The target is a PqqD family protein from Candidatus Cryptobacteroides sp., possibly a single domain of it. Its site is largely helical, with acidic and hydrophobic side chains lying beside a short strand and an asparagine-bearing loop. The binder is a nanobody. All structures and binding outcomes here are computed, not measured.

Target sequence: MKIRNRHNIRLRKMGSRYMIVNPSSSAINMTDVYTLNESAAFLMRKCLDSESFEIADLVSWLMEEYDVAPELATADATATAEEWLRLELAES

Starting nanobody: QVQLVESGGGLVQVGGSLRLSCVVSGSIFALGTVGWYRQAPGKRREMVADIDSRGRTEYAGSVKGRFTISRDNAKKTSYLQMNNVKPEDTGVYYCRLERVLDYWGQGTQVTVSS

Co-folded model of the target and the binder:
């Protein structure tokens, strides 16, 4: 399944945390500010730098950057993608 | 689902030591940032310490040098070692797991007595 981020998503570093800012054509999305930890921001950066991606890409990126087992990387990548789709930060 | 259970709270004398534990159930611990927060009666919840997925730590100024946060990814557990405790350390201590969503424990009471 191919997934892509919505066009207007931006990632801003705020101290040791990262914020997702979705500046839509309306001000409504400014009330939906999400905070990511470092490893979630790492994935979001990879996704934003890609035209599209699949769950397998997220797994590969996590395993290349972090010392995590494939089962944990897969569970994390799947849950992350599902949440970003639910929040409309990504679409498929 | 992710659940956080704090333990190790209780009564401790000024200048003493106490170790808090936060056990996380769920699939995401190793990639999450674990934080410890505290709230005294009538005050806002404040950050005490956190430790990210790479092991980097941050501390509130009021506890730096006295408290140490650590994590054991194999046990899905974070520890907050509290040394040289002071009366102002009294409060409910909460564990927080940050990833994409934030998860909170129900808290454990720490009471510092003279």
């Amino acid at each position: 399944m191919k997934i892509r981020n919505r066009h207007n998503i931006r990632l801003r570093k705020m101290g040791s945390r990262y914020m997702i800012v979705n500046p839509s054509s309306s001000a409504i999305n400014m009330t939906d500010v999400y905070t990511l930890n470092e490893s979630a921001a790492f994935l979001m950066r990879k996704c934003l730098d890609s035209e599209s991606f699949e769950i397998a890409d997220l797994v590969s990126w996590l395993m290349e950057e972090y010392d995590v087992a494939p089962e944990l990387a897969t569970a994390d990548a799947t849950a992350t993608a599902e949440e970003w789709l639910r929040l409309e930060l990504a679409e498929s | 689902q992710v659940q956080l259970v704090e333990s190790g709270g209780g009564l401790v004398q000024v200048g003493g030591s106490l170790r808090l534990s936060c056990v996380v159930s769920g699939s995401i611990f190793a990639l999450g940032t674990v934080g410890w927060y505290r709230q005294a009666p009538g005050k806002r919840r404040e950050m005490v310490a956190d430790i990210d997925s790479r092991g980097r730590t941050e501390y509130a100024g009021s506890v730096k040098g006295r408290f140490t946060i650590s994590r054991d990814n194999a046990k899905k557990t974070s520890y907050l070692q509290m040394n040289n405790v002071k009366p102002e350390d009294t409060g409910v201590y909460y564990c927080r797991l940050e990833r994409v969503l934030d998860y909170w424990g129900q808290g454990t009471q720490v009471t510092v007595s003279s």

Residues are numbered sequentially along each chain, not by an antibody scheme. Every replacement is in the binder, and each mutant is made from and compared with the baseline, the best design so far.

The first mutant is Ile28→Val/Leu31→Val, in CDR1. Ile28 rests on target Asp76, while Leu31 packs against target Ser39, Leu62, Tyr66, Val68 and Asp76. Predicted engagement of the target wanes. Val28 only grazes the surface, and Val31 no longer packs on Ser39, Tyr66 or Val68. Despite new backbone hydrogen bonds to Asp76, the shorter side chains probably fill the site less well.

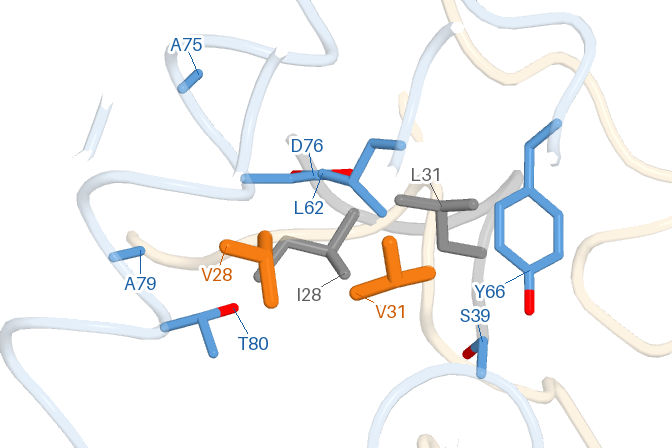
Ile28→Val/Leu31→Val near target Leu62, Tyr66 and Asp76, with old side chains gray, new ones orange and target residues blue, as in all close-ups. Only one of the repeated predictions is pictured each time, with dashes for its possible hydrogen bonds; the text counts only contacts that most of the models share.

Ile28→Leu/Ser53→Arg/Arg54→Tyr extends into CDR2, where Ser53 hydrogen-bonds to target Glu38 and Arg54 forms salt bridges with target Glu38 and Glu65. Carrying these replacements, the binder is expected to attach far less firmly. No reliable pose emerges. Losing the salt bridges may matter, but the three effects cannot be separated.

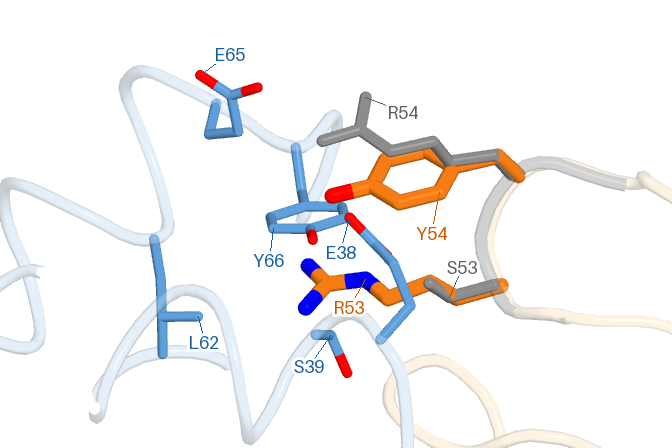
Ser53→Arg/Arg54→Tyr overlaid on the baseline pose, near target Glu38, Glu65 and Tyr66.

Ile28→Phe alters only the side chain resting on target Asp76. In the model, the change seems to help. The ring reaches target Asp76, Ala79, Thr80 and Glu83, and covering more of this helix likely explains the gain. This mutant becomes the baseline.

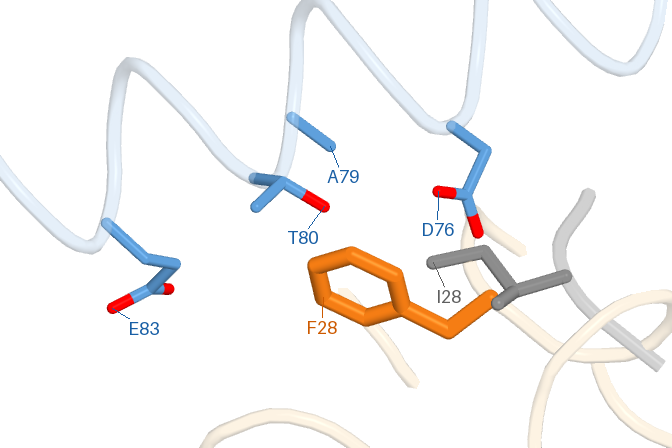
Ile28→Phe beside target Asp76, Ala79, Thr80 and Glu83.

Ala30→Trp enlarges a CDR1 residue that just brushes target Leu72. When it is applied, predicted binding weakens. The indole packs on target Leu62, Tyr66, Val68 and Asp76, an apparently suitable, mostly hydrophobic patch, so the contacts do not explain the decline.

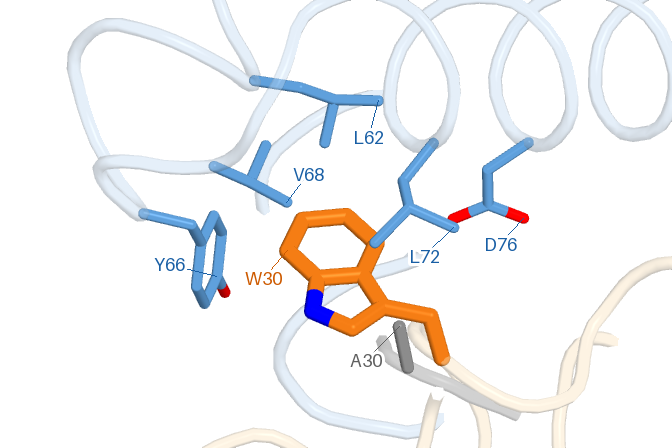
Ala30→Trp among target Leu62, Tyr66, Val68, Leu72 and Asp76.

Ala30→Trp/Ser53→Val adds a replacement at Ser53, now only lightly touching target Glu38, Ser39 and Tyr66. According to the structural model, the pair greatly decreases binding. Val53 packs on target Tyr66, while Trp30 packs only on target Val68 and Leu72. In this setting valine deepens the loss, perhaps by changing how the tryptophan sits.

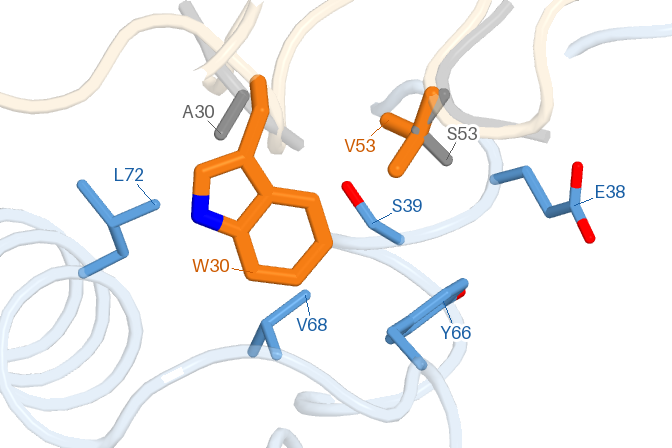
Ala30→Trp/Ser53→Val near target Tyr66, Val68 and Leu72.

Arg99→Leu, in CDR3, replaces a residue that forms a salt bridge with target Asp76, packs on target Ala40 and makes a backbone hydrogen bond with target Asn37. The model estimates that it diminishes binding. Leucine keeps the latter two contacts, and the CDR1 backbone gains hydrogen bonds to Asp76. These apparently fail to offset losing the salt bridge and the bond from binder Thr33 to Asn37.

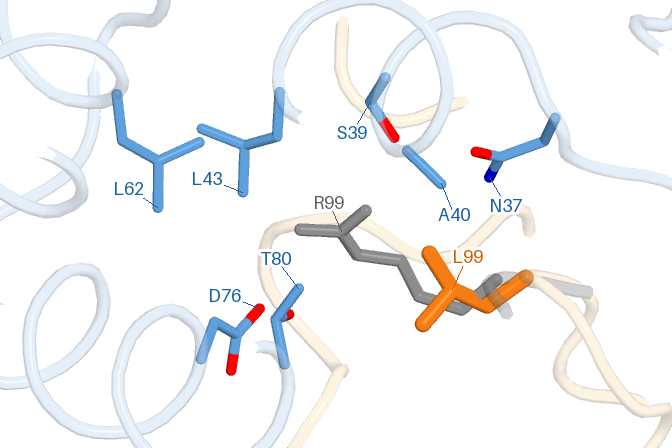
Arg99→Leu near target Asn37, Ala40 and Asp76.

Phe28→Ala/Arg54→Met/Arg99→Lys alters the ring on the target helix and both arginines that pair with target acids. Predicted engagement falls sharply, and the binder finds no convincing position. Lysine preserves one charge, but removing the ring and the other charge together plausibly costs too much.

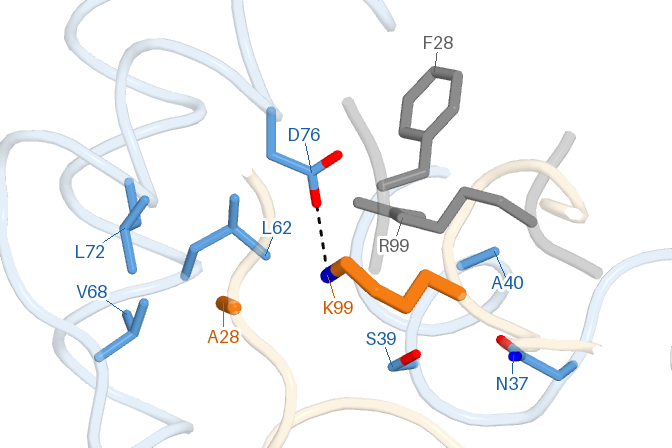
Phe28→Ala/Arg99→Lys with target Asn37, Ala40 and Asp76.

In Gly32→Gln/Tyr103→Asn, both original residues make only glancing contact, Gly32 in CDR1 with target Asn37 and Tyr103 in CDR3 with target Glu83. This binder is expected to attach much less firmly, and its placement is uncertain. Either residue could matter for loop shape more than for direct contact.

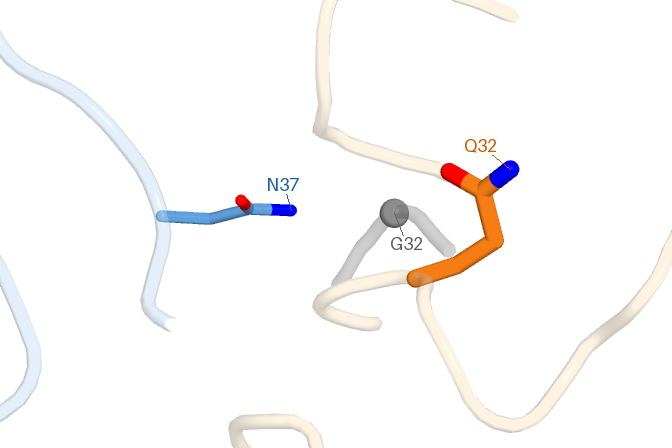
Gly32→Gln beside target Asn37.

Gly32→Pro/Glu98→Leu/Leu101→Ile combines that glycine with two CDR3 positions. Glu98 forms a salt bridge with target Arg17, and Leu101 packs on target Leu87. The combination seems to hurt predicted binding badly, leaving no dependable pose. Proline may distort CDR1, though the other replacements could contribute.

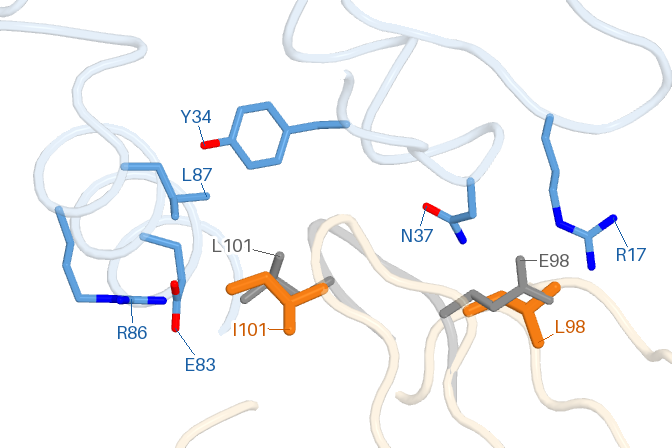
Glu98→Leu/Leu101→Ile overlaid on the baseline pose, near target Arg17, Asn37 and Leu87.

Gly32→Ser adds just a small side chain next to target Asn37. With it, the modelled interaction weakens. Serine still only grazes Asn37, and although binder Arg99 gains a hydrogen bond to target Ser39, binder Phe28 loses its packing on target Thr80. The loop may need glycine's compactness or backbone freedom.

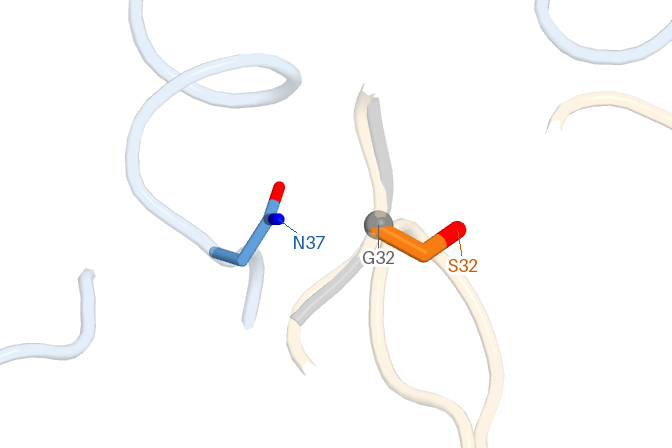
Gly32→Ser beside target Asn37.

Leu31→Thr/Gly32→Ile changes the leucine lying against target Leu62, Tyr66 and Val68, along with the adjacent glycine. According to the structural model, binding decreases greatly, with no well-defined complex. Reduced hydrophobic packing and a bulky residue in place of glycine are both plausible causes.

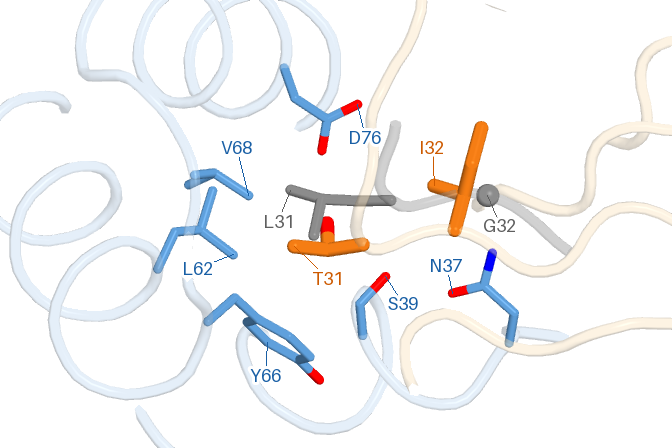
Leu31→Thr/Gly32→Ile near target Asn37, Leu62, Tyr66 and Val68.

Arg56→Ala trims a CDR2 side chain that scarcely reaches target Glu38. The model estimates essentially unchanged binding. Alanine makes no steady contact, suggesting that the arginine contributes little in this baseline, which is retained.

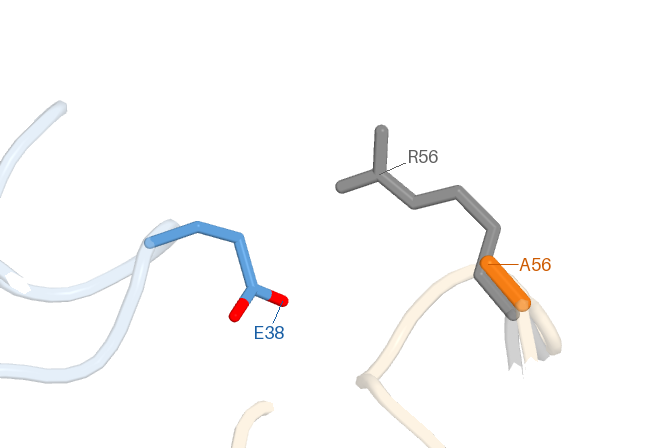
Arg56→Ala near target Glu38.

Phe28→Trp enlarges the ring lying across target Asp76, Ala79, Thr80 and Glu83. Predicted engagement stays about the same. Tryptophan covers the same residues and adds a hydrogen bond to Thr80, so either ring appears adequate. Phenylalanine is kept.

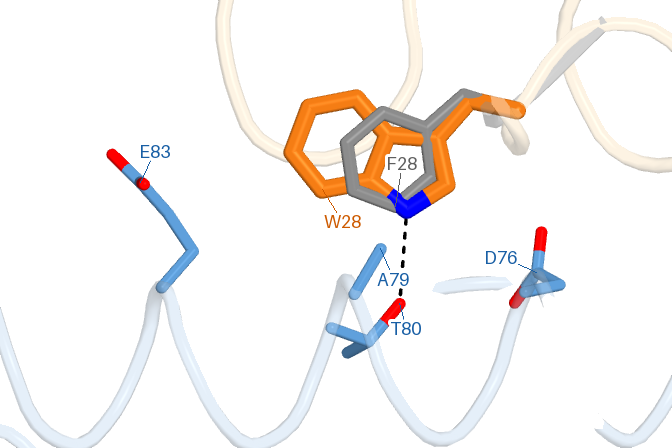
Phe28→Trp beside target Asp76, Ala79, Thr80 and Glu83.

Glu98→His/Arg99→Leu replaces the CDR3 residues that form salt bridges with target Arg17 and Asp76, respectively. Carrying both, the binder is predicted to attach more firmly. His98 hydrogen-bonds to the backbone of target Thr35 and packs on target Asn37, and both positions keep their backbone bonds to Asn37. The CDR1 backbone again bonds to Asp76, and binder Arg96 no longer sits near the like-charged Arg17. Since Leu99 alone was unfavorable, His98 makes the difference in this pairing, probably through its fit against the strand. This mutant becomes the baseline.

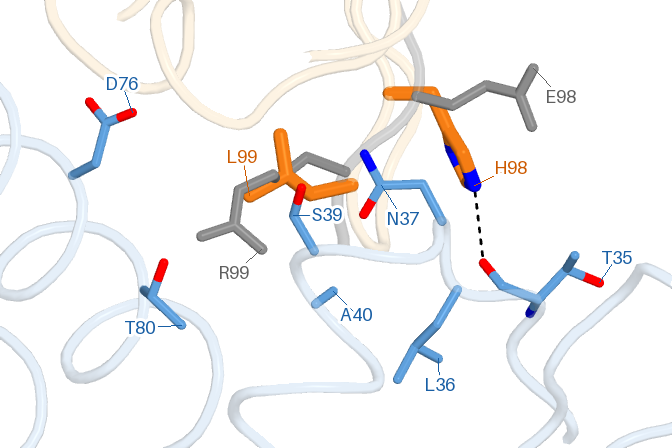
Glu98→His/Arg99→Leu near target Thr35, Asn37 and Asp76.

Asp52→His/Arg54→Trp/Leu99→Ser involves an aspartate close to the like-charged target Glu38, the arginine paired with target Glu38 and Glu65, and a leucine whose backbone bonds to target Asn37. The change seems to hurt predicted binding. His52 makes no lasting contact, Ser99 keeps the backbone bond, and Trp54 packs on target Glu38 and Tyr66. Lost salt bridges may outweigh any relief of repulsion, and binder Leu31 also shifts off target Leu62.

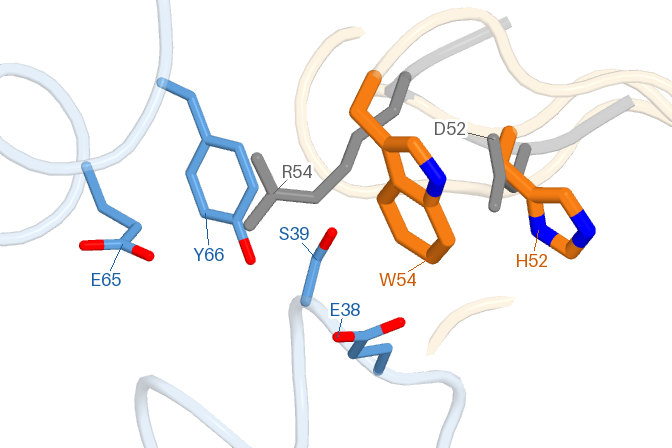
Asp52→His/Arg54→Trp near target Glu38, Glu65 and Tyr66.

Ser27→Gly/Ala30→Trp/Ser53→Val revisits an earlier pair and adds a CDR1 replacement. Ser27 skims target Ala75, Asp76 and Ala79, the Ala30 backbone bonds to Asp76, and Ser53 hydrogen-bonds to target Ser39. With all three applied, predicted binding strengthens. Trp30 keeps the backbone bond and packs on target Leu62, Tyr66, Val68, Leu72 and Asp76, while Val53 packs on Ser39 and Tyr66. Gly27, the remodelled CDR3 or both may let the previously unfavorable pair settle. All three replacements are kept.

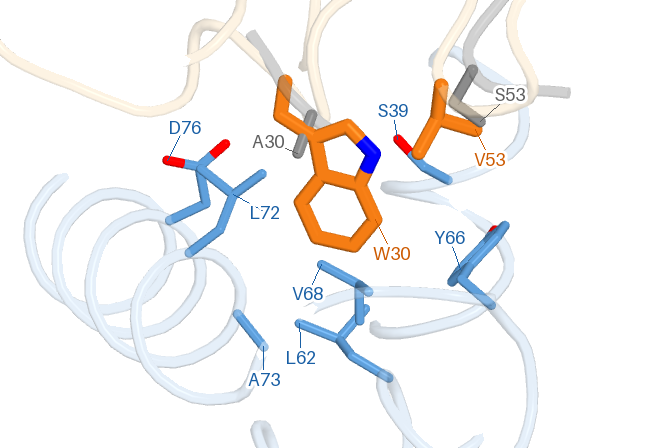
Ala30→Trp/Ser53→Val among target Ser39, Leu62, Tyr66, Val68 and Leu72.

The best design is therefore Ser27→Gly/Ile28→Phe/Ala30→Trp/Ser53→Val/Glu98→His/Arg99→Leu. It is predicted to bind far better than the starting nanobody, with a confidently modelled interface.

Final nanobody: QVQLVESGGGLVQVGGSLRLSCVVSGGFFWLGTVGWYRQAPGKRREMVADIDVRGRTEYAGSVKGRFTISRDNAKKTSYLQMNNVKPEDTGVYYCRLHLVLDYWGQGTQVTVSS

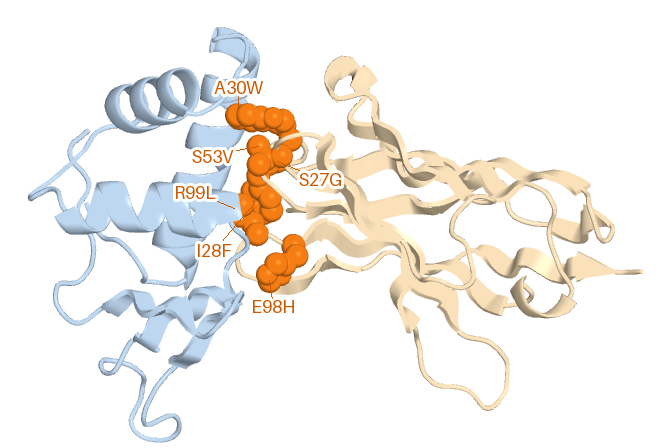
The final complex, with the target pale blue, the binder pale orange and side chains that differ from the start as orange spheres.

For this target, the predictions favor broad hydrophobic packing anchored by backbone hydrogen bonds to target Asn37, Ser39 and Asp76. Binder position 28 is best aromatic, lying on the helix around target Ala79 and Glu83. Binder Trp30, Leu31 and Val53 together cover the patch around target Leu62, Tyr66, Val68 and Leu72, although the tryptophan and valine are favored only in the design that also has Gly27, His98 and Leu99. In CDR3, His98 paired with Leu99 suits target Thr35 and Asn37, while the nonpolar Val100 and Leu101 meet target Tyr34 and Leu87. Positive charge suits target Glu65 and Glu38, which pair with binder Arg54 and Arg56 in the final model, though Arg56 was dispensable earlier.

The predictions argue against replacing binder Gly32 and, less directly because these were changed only in combination, against shortening Leu31 or removing the charge of Arg54. They also caution against judging a replacement by its added contacts alone, since the same side chain can be unfavorable in one setting and part of an improvement in another.